Fitting a nanobody to a conserved domain protein from Ruminococcus torques

A phenylalanine sits in a loop of this target, a conserved domain protein from [Ruminococcus] torques, at the end of a short hydrophobic run flanked by acidic residues. That loop, a nearby strand and a short helix formed the site for a 117-residue nanobody. All structures and binding effects described here were inferred by computation, and none was observed in an experiment.

Target sequence: MYTDTKTVGRKFELKAIMDNTSAYVDIEVNGELVRVKGKLAEGETFVLDTAKLTAKVVDSDTGETIRNGLSQLDELVFPELNPGGNEVLVSVSSAVFTELTIRGRSR

Starting nanobody: QVQLQESGGGLVQPGGSLRLSCAASGSSFSINLMGWYRQAPGKQRELVAAISSIGEAGYADSVKGRFTISRDNAKNTVYLQMNSLKPEDTAVYYCTAYDSGYGKSYWGQGTQVTVSS

In silico complex, binder last:
Amino acid sequence: MYTDTKTVGRKFELKAIMDNTSAYVDIEVNGELVRVKGKLAEGETFVLDTAKLTAKVVDSDTGETIRNGLSQLDELVFPELNPGGNEVLVSVSSAVFTELTIRGRSR
Amino acid sequence: QVQLQESGGGLVQPGGSLRLSCAASGSSFSINLMGWYRQAPGKQRELVAAISSIGEAGYADSVKGRFTISRDNAKNTVYLQMNSLKPEDTAVYYCTAYDSGYGKSYWGQGTQVTVSS
């Protein structure tokens, strides 16, 4: 019998330094592009929640929301992850990429 | 397919108000977010405001306290009330909608807002 607990929803947690208004990080999920633009500092995490369709910038240490992150999306796109394998590519322009963490949650 | 139709743009004096509307039509959709981007000549487009199907709204810092986004789910229509308009609000305003069922965003044709004395 299969457990009926599945990971649903995904959070894409991006750490990068973008200190130029032309800076961006591109996250490509199975060919679907999410461009995160604007400013992001050390100690901040950009969080894209594809289940809730939200974006936030949070303090990396406390998790407290600093600001709404939707304005940092070039387009409102929230890529869905497949149950099996997924292709995720990261590229940058005028940014220092540190880390992308992808988190699921049970329902 | 979702089609978006904007209305309500125009010319207004600084300090004035405008209300933009955007109606979504089409077959089979799960439109979870609707919102507005704007683009001034020679500038990158930028988010103005977005609102979820449950009424949670987000705003660009430049418009907080002056603009209010609202949504009528029965009519599949999003509104942008723009108060205390400034010349820097001059732009083409584009309605956008994200349909999570198809994983696709849609764009309107844009409506011009000009704030000038």

Numbering is sequential along each chain, with no antibody scheme applied. In the starting model, the nanobody's Leu33 and Tyr98 both lay against that phenylalanine, the target's Phe78, while framework residues Tyr37, Arg45 and Trp107 met the target's acidic Asp74 and Glu75. A script chose the edits, always to the nanobody, and each design was built on and compared with the running best.

Design 1. The edits were Ser28 to Thr, Ile31 to Ser, Tyr98 to Leu and Tyr102 to Glu. Their predicted effect on binding was highly detrimental, and the variant could not be placed reliably. Of these positions, only Tyr98, in CDR3, had held a steady contact: it lay against the target's Leu53, Val77 and Phe78 and hydrogen-bonded to the Phe78 backbone. Leucine has neither the ring nor the hydroxyl, making that edit the main suspect.

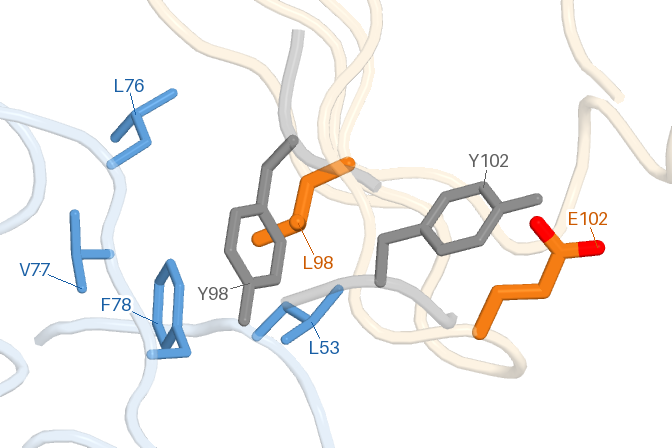
Tyr98 to Leu and Tyr102 to Glu with target Leu53, Leu76, Val77 and Phe78, showing old side chains in gray, new ones in orange and target residues in blue. Throughout, dashed lines are the polar contacts of just the one model drawn; the description keeps to bonds found in a majority of the models.

Design 2. The likely effect of Leu33 to Ile, Thr96 to Ala, Tyr98 to Ile and Ser105 to Ala was much weaker predicted binding. No dependable pose emerged. Leu33, in CDR1, had touched the target's Leu53, Leu76 and Phe78, while in CDR3 Thr96 had met Leu76 and Ser105 had hydrogen-bonded to Glu75. Removing the hydroxyls while reshaping the hydrophobic contacts may have disturbed too much at once.

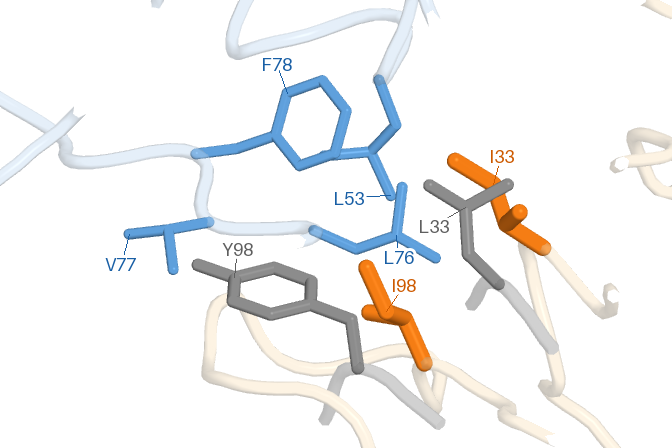
Tyr98 to Ile and Leu33 to Ile beside target Leu53, Leu76, Val77 and Phe78.

Design 3. With Asn32 to Ser, Leu33 to Pro, Ala50 to Val and Gly58 to Lys, the modelled interaction suffered badly. The variant's position was uncertain. Asn32 and Leu33 had both rested on the target's Leu53, and proline may have bent that part of CDR1. In CDR2, Ala50 had grazed the target's Leu70 and Leu76, and Gly58 its Asn68, so larger residues may have lacked room.

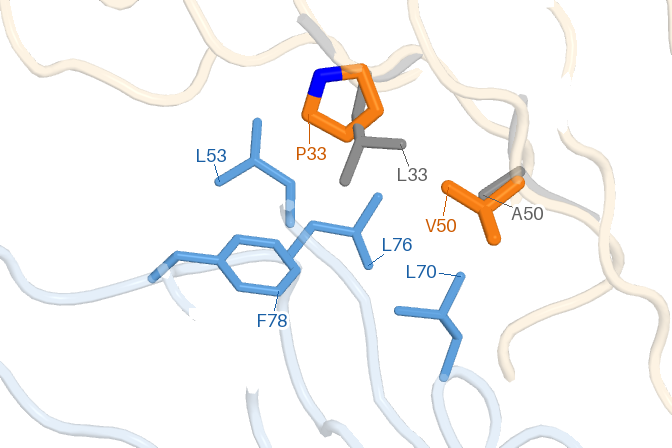
Leu33 to Pro and Ala50 to Val, overlaid on the earlier pose, with target Leu53, Leu70, Leu76 and Phe78.

Design 4. The computed effect of Ile31 to Ser, Gly101 to Ser, Gly103 to Ser and Ser105 to Lys on binding was strongly unfavorable. Lys105 replaced a hydrogen bond to the target's Glu75 with a salt bridge, and the new serines made glancing contacts at most. Elsewhere, Ala50 settled against the target's Leu70 and Leu76 and Glu56 paired with its Lys56, but Tyr37 lost Leu73 and Asp74, and Asn32 left Leu53. The new charge pairs apparently did not make up for the rest.

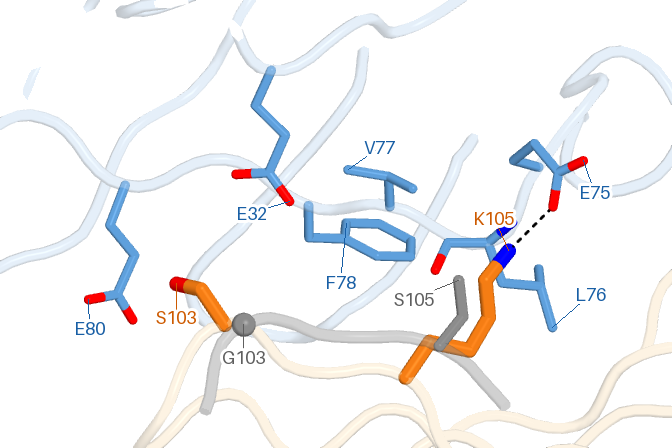
Ser105 to Lys and Gly103 to Ser with target Glu32, Glu75, Leu76, Val77, Phe78 and Glu80.

Design 5. Leu33 to Asp, Ala50 to Gly, Gly58 to Asp and Tyr98 to Phe were expected to make binding far weaker. The model gave no trustworthy arrangement. Aspartate put a charge where Leu33 had faced hydrophobic side chains, which is usually costly. Phenylalanine kept the ring at 98 but lacked the hydroxyl to reach the target's Phe78 backbone. Either could have contributed.

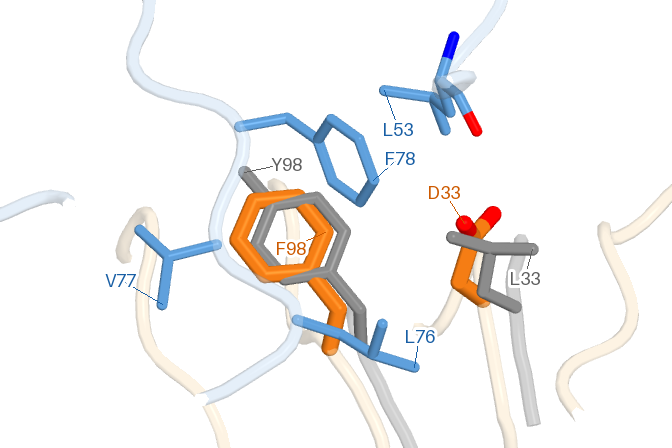
Tyr98 to Phe and Leu33 to Asp near target Leu53, Leu76, Val77 and Phe78.

Design 6. In the variant with Asn32 to Met, Ser100 to Phe and Gly103 to Arg, the predicted interaction suffered. Met32 gave up the asparagine's contact with the target's Leu53, which Phe100 now reached from CDR3. Arg103 formed a salt bridge with the target's Glu80, and Ser105 gained a hydrogen bond to the Leu76 backbone. These contacts look reasonable and do not explain the decline.

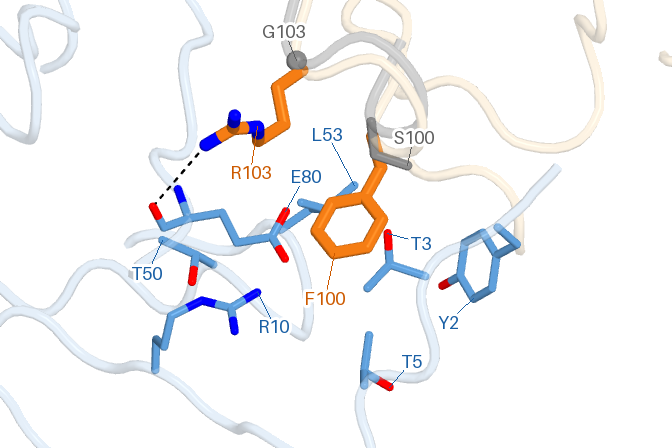
Gly103 to Arg and Ser100 to Phe with target residues including Leu53 and Glu80.

Design 7. The effect of Leu33 to Ile, Gly58 to Tyr, Thr96 to Val and Ser105 to Lys on predicted binding was severely detrimental. The variant found no reliable placement. Isoleucine and valine suit the target's Leu76 chemically, although isoleucine branches closer to the backbone than leucine and may fit differently. Tyrosine added a large ring where glycine had skimmed the target's Asn68, a possible source of crowding.

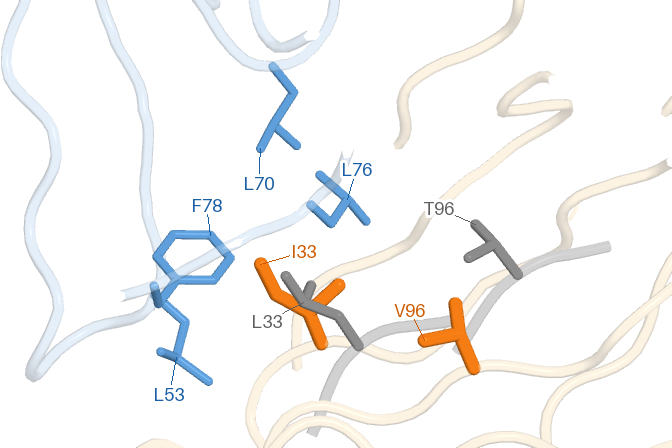
Leu33 to Ile and Thr96 to Val beside target Leu53, Leu70, Leu76 and Phe78.

Design 8. The likely effect of Leu33 to Lys, Ala50 to Gly, Gly58 to Lys and Gly103 to Pro was a steep fall in computed binding. The pose was too uncertain to read. Lysine brought a charge to the position facing the target's Leu53, Leu76 and Phe78, and Gly50 removed a methyl group near its Leu70. Proline may also have constrained CDR3 where it had brushed the target's Glu32.

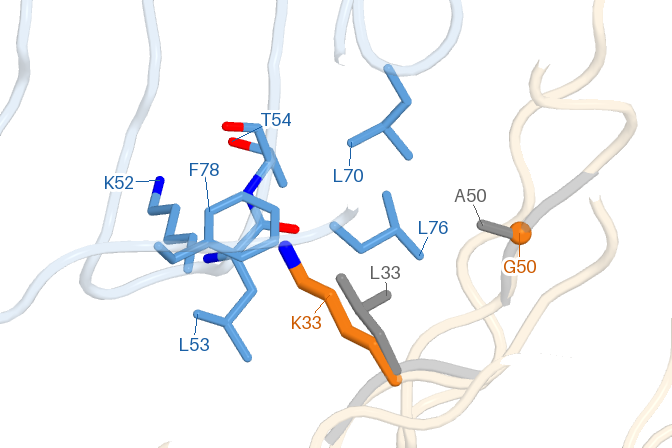
Leu33 to Lys and Ala50 to Gly, superimposed on the earlier pose, with target residues including Leu53, Leu70, Leu76 and Phe78.

Design 9. After Leu33 to Phe, Tyr98 to Met, Ser100 to Thr and Gly103 to Ser, the modelled interaction suffered heavily. No convincing complex was obtained. Both residues that had lain against the target's Phe78 stayed hydrophobic, but 33 grew bulkier and 98 lost its ring and hydroxyl. Hydrophobic character alone seemed insufficient here.

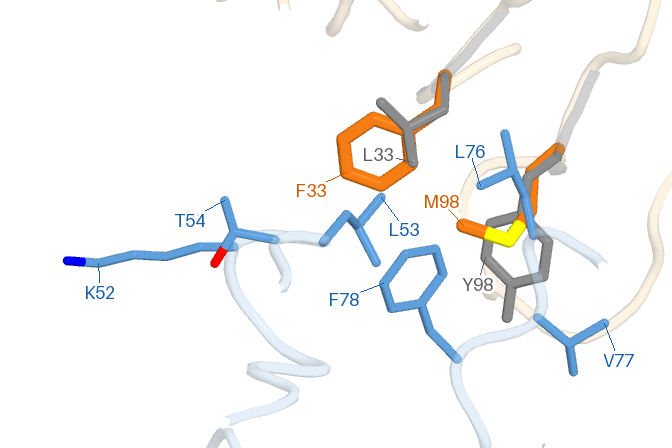
Tyr98 to Met and Leu33 to Phe, set onto the earlier pose, with target residues including Leu53, Leu76, Val77 and Phe78.

Design 10. The predicted effect of Ala50 to Met, Ala57 to Thr and Tyr98 to Val on binding was very unfavorable. Met50 reached the target's Leu70, and Thr57 made no lasting contact. Val98 touched the target's Leu76 and Phe78 but lacked tyrosine's contacts with Leu53 and Val77 and its hydrogen bond. A short side chain probably could not span the strand and loop as tyrosine had.

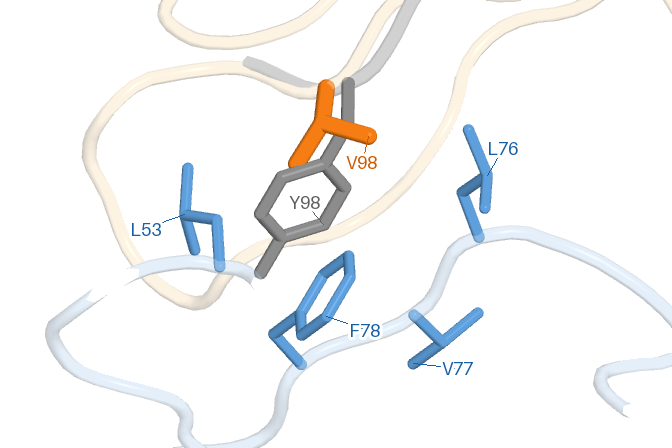
Tyr98 to Val with target Leu53, Leu76, Val77 and Phe78.

Design 11. Ala50 to Trp, Gly58 to Asn, Tyr98 to Met and Ser100 to Val were expected to weaken binding greatly. The nanobody could not be positioned with any certainty. Tryptophan may have been too large for the space by the target's Leu70 and Leu76, and methionine again could not supply the hydroxyl that had bonded to its Phe78 backbone.

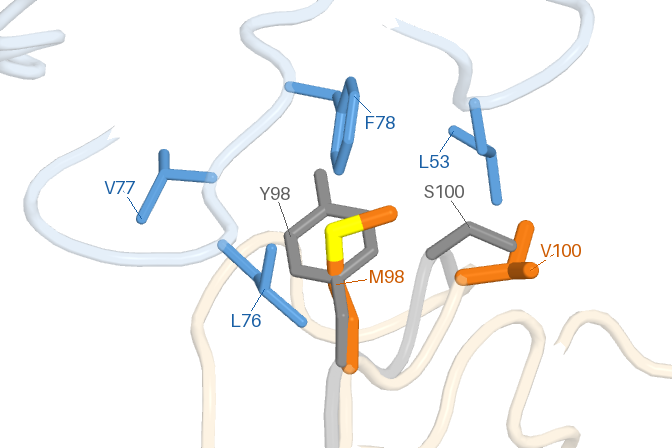
Tyr98 to Met and Ser100 to Val, overlaid on the earlier pose, with target Leu53, Leu76, Val77 and Phe78.

Design 12. With Leu33 to Ala, Ser52 to Asp, Ser100 to Gly and Ser105 to Leu, the predicted interaction benefited. Leu105 traded the hydrogen bond to the target's Glu75 for a broader fit along Glu75, Leu76 and Val77. Ala33 lost Leu53 but kept Leu76 and Phe78, Asp52 in CDR2 newly met Thr54 and Leu70, and Gly100 grazed Leu53. The nanobody's Tyr37 shifted its hydrogen bonding from the target's Leu73 backbone to those of Asp74 and Leu76. A smaller residue at 33 and a more hydrophobic one at 105 may have improved the seating, though neither was tested alone. All four edits were carried into the new running best.

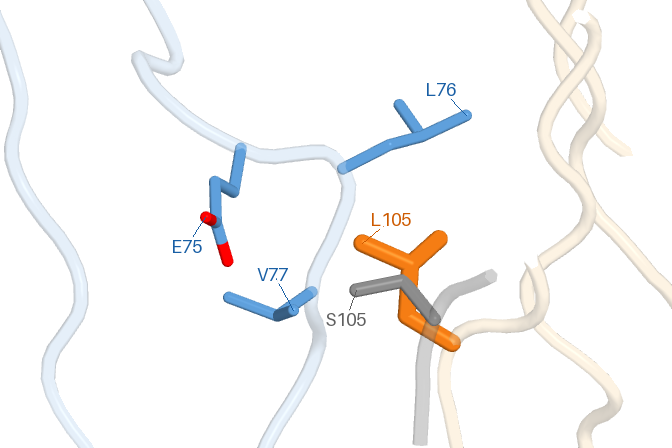
Ser105 to Leu beside target Glu75, Leu76 and Val77.

Design 13. The computed effect of Ala33 to Leu, Tyr102 to Arg and Lys104 to Arg on binding was sharply detrimental. Neither arginine held a steady contact. The restored Leu33 met the target's Leu70 and Phe78, where alanine had met Leu76 and Phe78. Asn32 regained the target's Leu53, but Tyr98 and Leu105 both lost Val77, and Ile54 lost Thr54. This suggested that extra bulk at 33 displaced neighboring contacts.

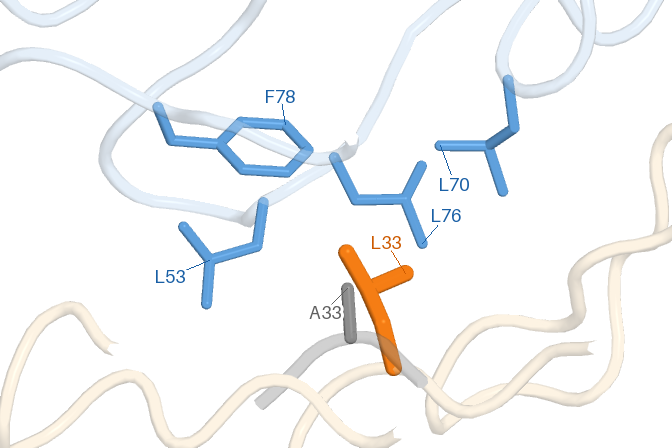
Ala33 to Leu with target Leu53, Leu70, Leu76 and Phe78.

Design 14. The likely effect of Ile31 to Ser, Ser53 to Pro and Gly101 to Ser was stronger predicted binding. Pro53, in CDR2, exchanged a hydrogen bond to the target's Lys52 backbone for nonpolar contact with its Leu53. Ser31 only brushed that leucine, where isoleucine had rested on it, and Ala33 now reached it too. Ser101 stayed clear of the target. The proline ring may have suited Leu53 well enough to offset other losses, including the salt bridge from Arg45 to the target's Glu75. All three edits joined the running best.

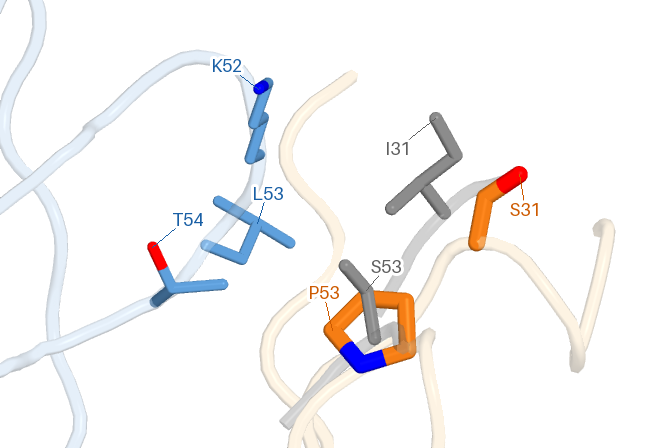
Ser53 to Pro and Ile31 to Ser near target Lys52, Leu53 and Thr54.

Design 15. Under Ala33 to Met, Ile51 to Pro, Ala57 to Thr and Tyr59 to Gly, the modelled interaction suffered greatly. Met33 reached the target's Leu70 at the expense of Leu76, and Gly59 lost the backbone hydrogen bond to its Ser71. Pro51 and Thr57 made little or no contact. Although Arg45 regained its salt bridge, Ala50 left the target's Leu70 and Leu76, and Asp52 left Thr54. Bulk at 33 or an altered CDR2 backbone could have loosened that edge.

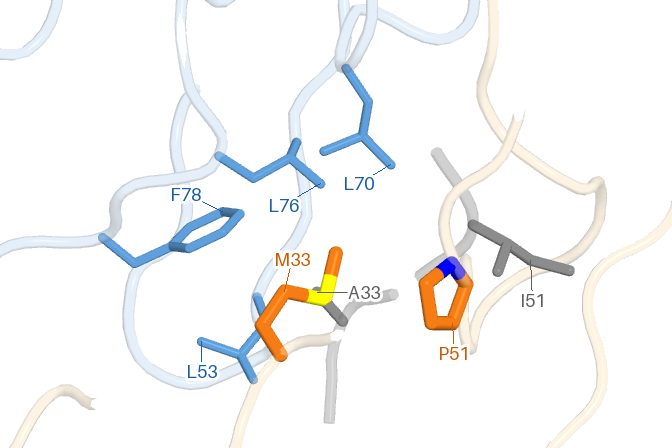
Ala33 to Met and Ile51 to Pro with target Leu53, Leu70, Leu76 and Phe78.

Design 16. The effect of Asn32 to Tyr, Ala33 to Leu, Asp52 to Ser and Pro53 to Ser on predicted binding was strongly detrimental. Leu33 kept alanine's partners and added the target's Leu70, while Tyr32 found no steady partner. The serines made only faint contact, giving up the hold of Asp52 on the target's Thr54 and of Pro53 on its Leu53. The wider reach at 33 apparently did not compensate.

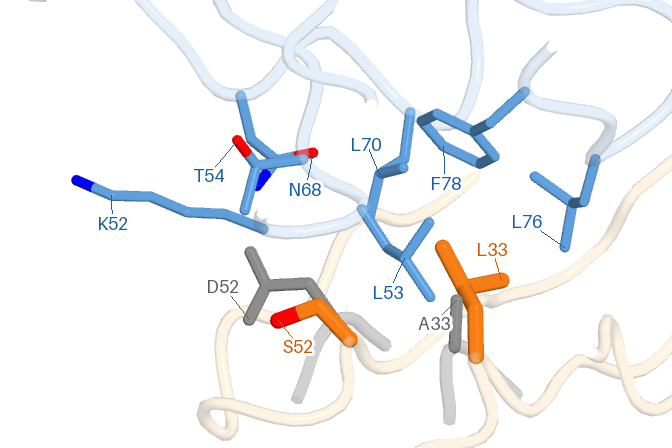
Ala33 to Leu and Asp52 to Ser with target residues including Leu53, Thr54, Leu70, Leu76 and Phe78.

Design 17. Ile51 to Met, Asp52 to Thr, Gly58 to Phe and Gly100 to Asp were expected to leave binding much weaker. No reliable pose was found. Gly58 had skimmed the target's Asn68, Leu70 and Ser71, so a ring may have been hard to accommodate. Thr52 replaced the residue that had met the target's Thr54, and Asp100 put a negative charge near its Glu80, a possible repulsion.

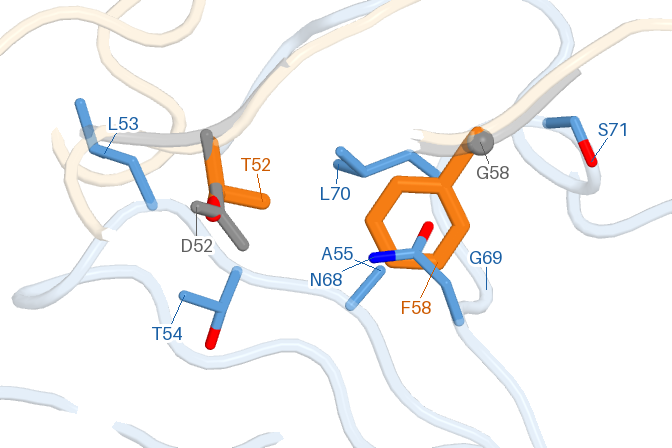
Gly58 to Phe and Asp52 to Thr, superimposed on the earlier pose, with target residues including Thr54, Asn68, Leu70 and Ser71.

The best overall was design 14, which was predicted to bind better than the start, with moderate confidence in its interface. It carried Ile31 to Ser, Leu33 to Ala, Ser52 to Asp, Ser53 to Pro, Ser100 to Gly, Gly101 to Ser and Ser105 to Leu.

Final nanobody: QVQLQESGGGLVQPGGSLRLSCAASGSSFSSNAMGWYRQAPGKQRELVAAIDPIGEAGYADSVKGRFTISRDNAKNTVYLQMNSLKPEDTAVYYCTAYDGSYGKLYWGQGTQVTVSS

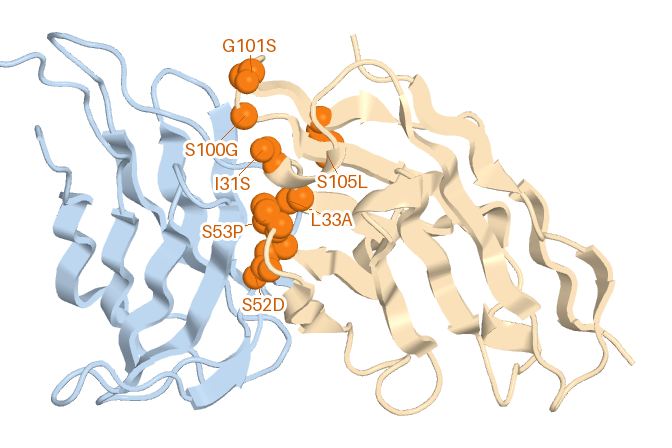
The whole final complex, with the target in pale blue, the nanobody in pale orange and side chains that differ from the start as orange spheres.

For this target, the predictions favor close coverage of its hydrophobic Leu53, Leu70, Leu76, Val77 and Phe78, supported by hydrogen bonds to its backbone. On the nanobody, that means Tyr98 spanning Leu53, Val77 and Phe78 and bonding to the Phe78 backbone, small alanines at 33 and 50 near Leu76, and a leucine at 105 along Leu76 and Val77. Pro53 against the target's Leu53 and Asp52 against its Thr54 cover the strand, while Tyr37 bonds to the Leu76 backbone and the main chain of Tyr59 bonds to Ser71.

The predictions argue against replacing Tyr98, putting charge or bulk at 33, or enlarging Ala50 or Gly58. Designs that added salt bridges to the target's Glu75 or Glu80 also ranked lower. Because every edit came with others, these preferences are inferences from combinations, and no single edit can take the credit or the blame.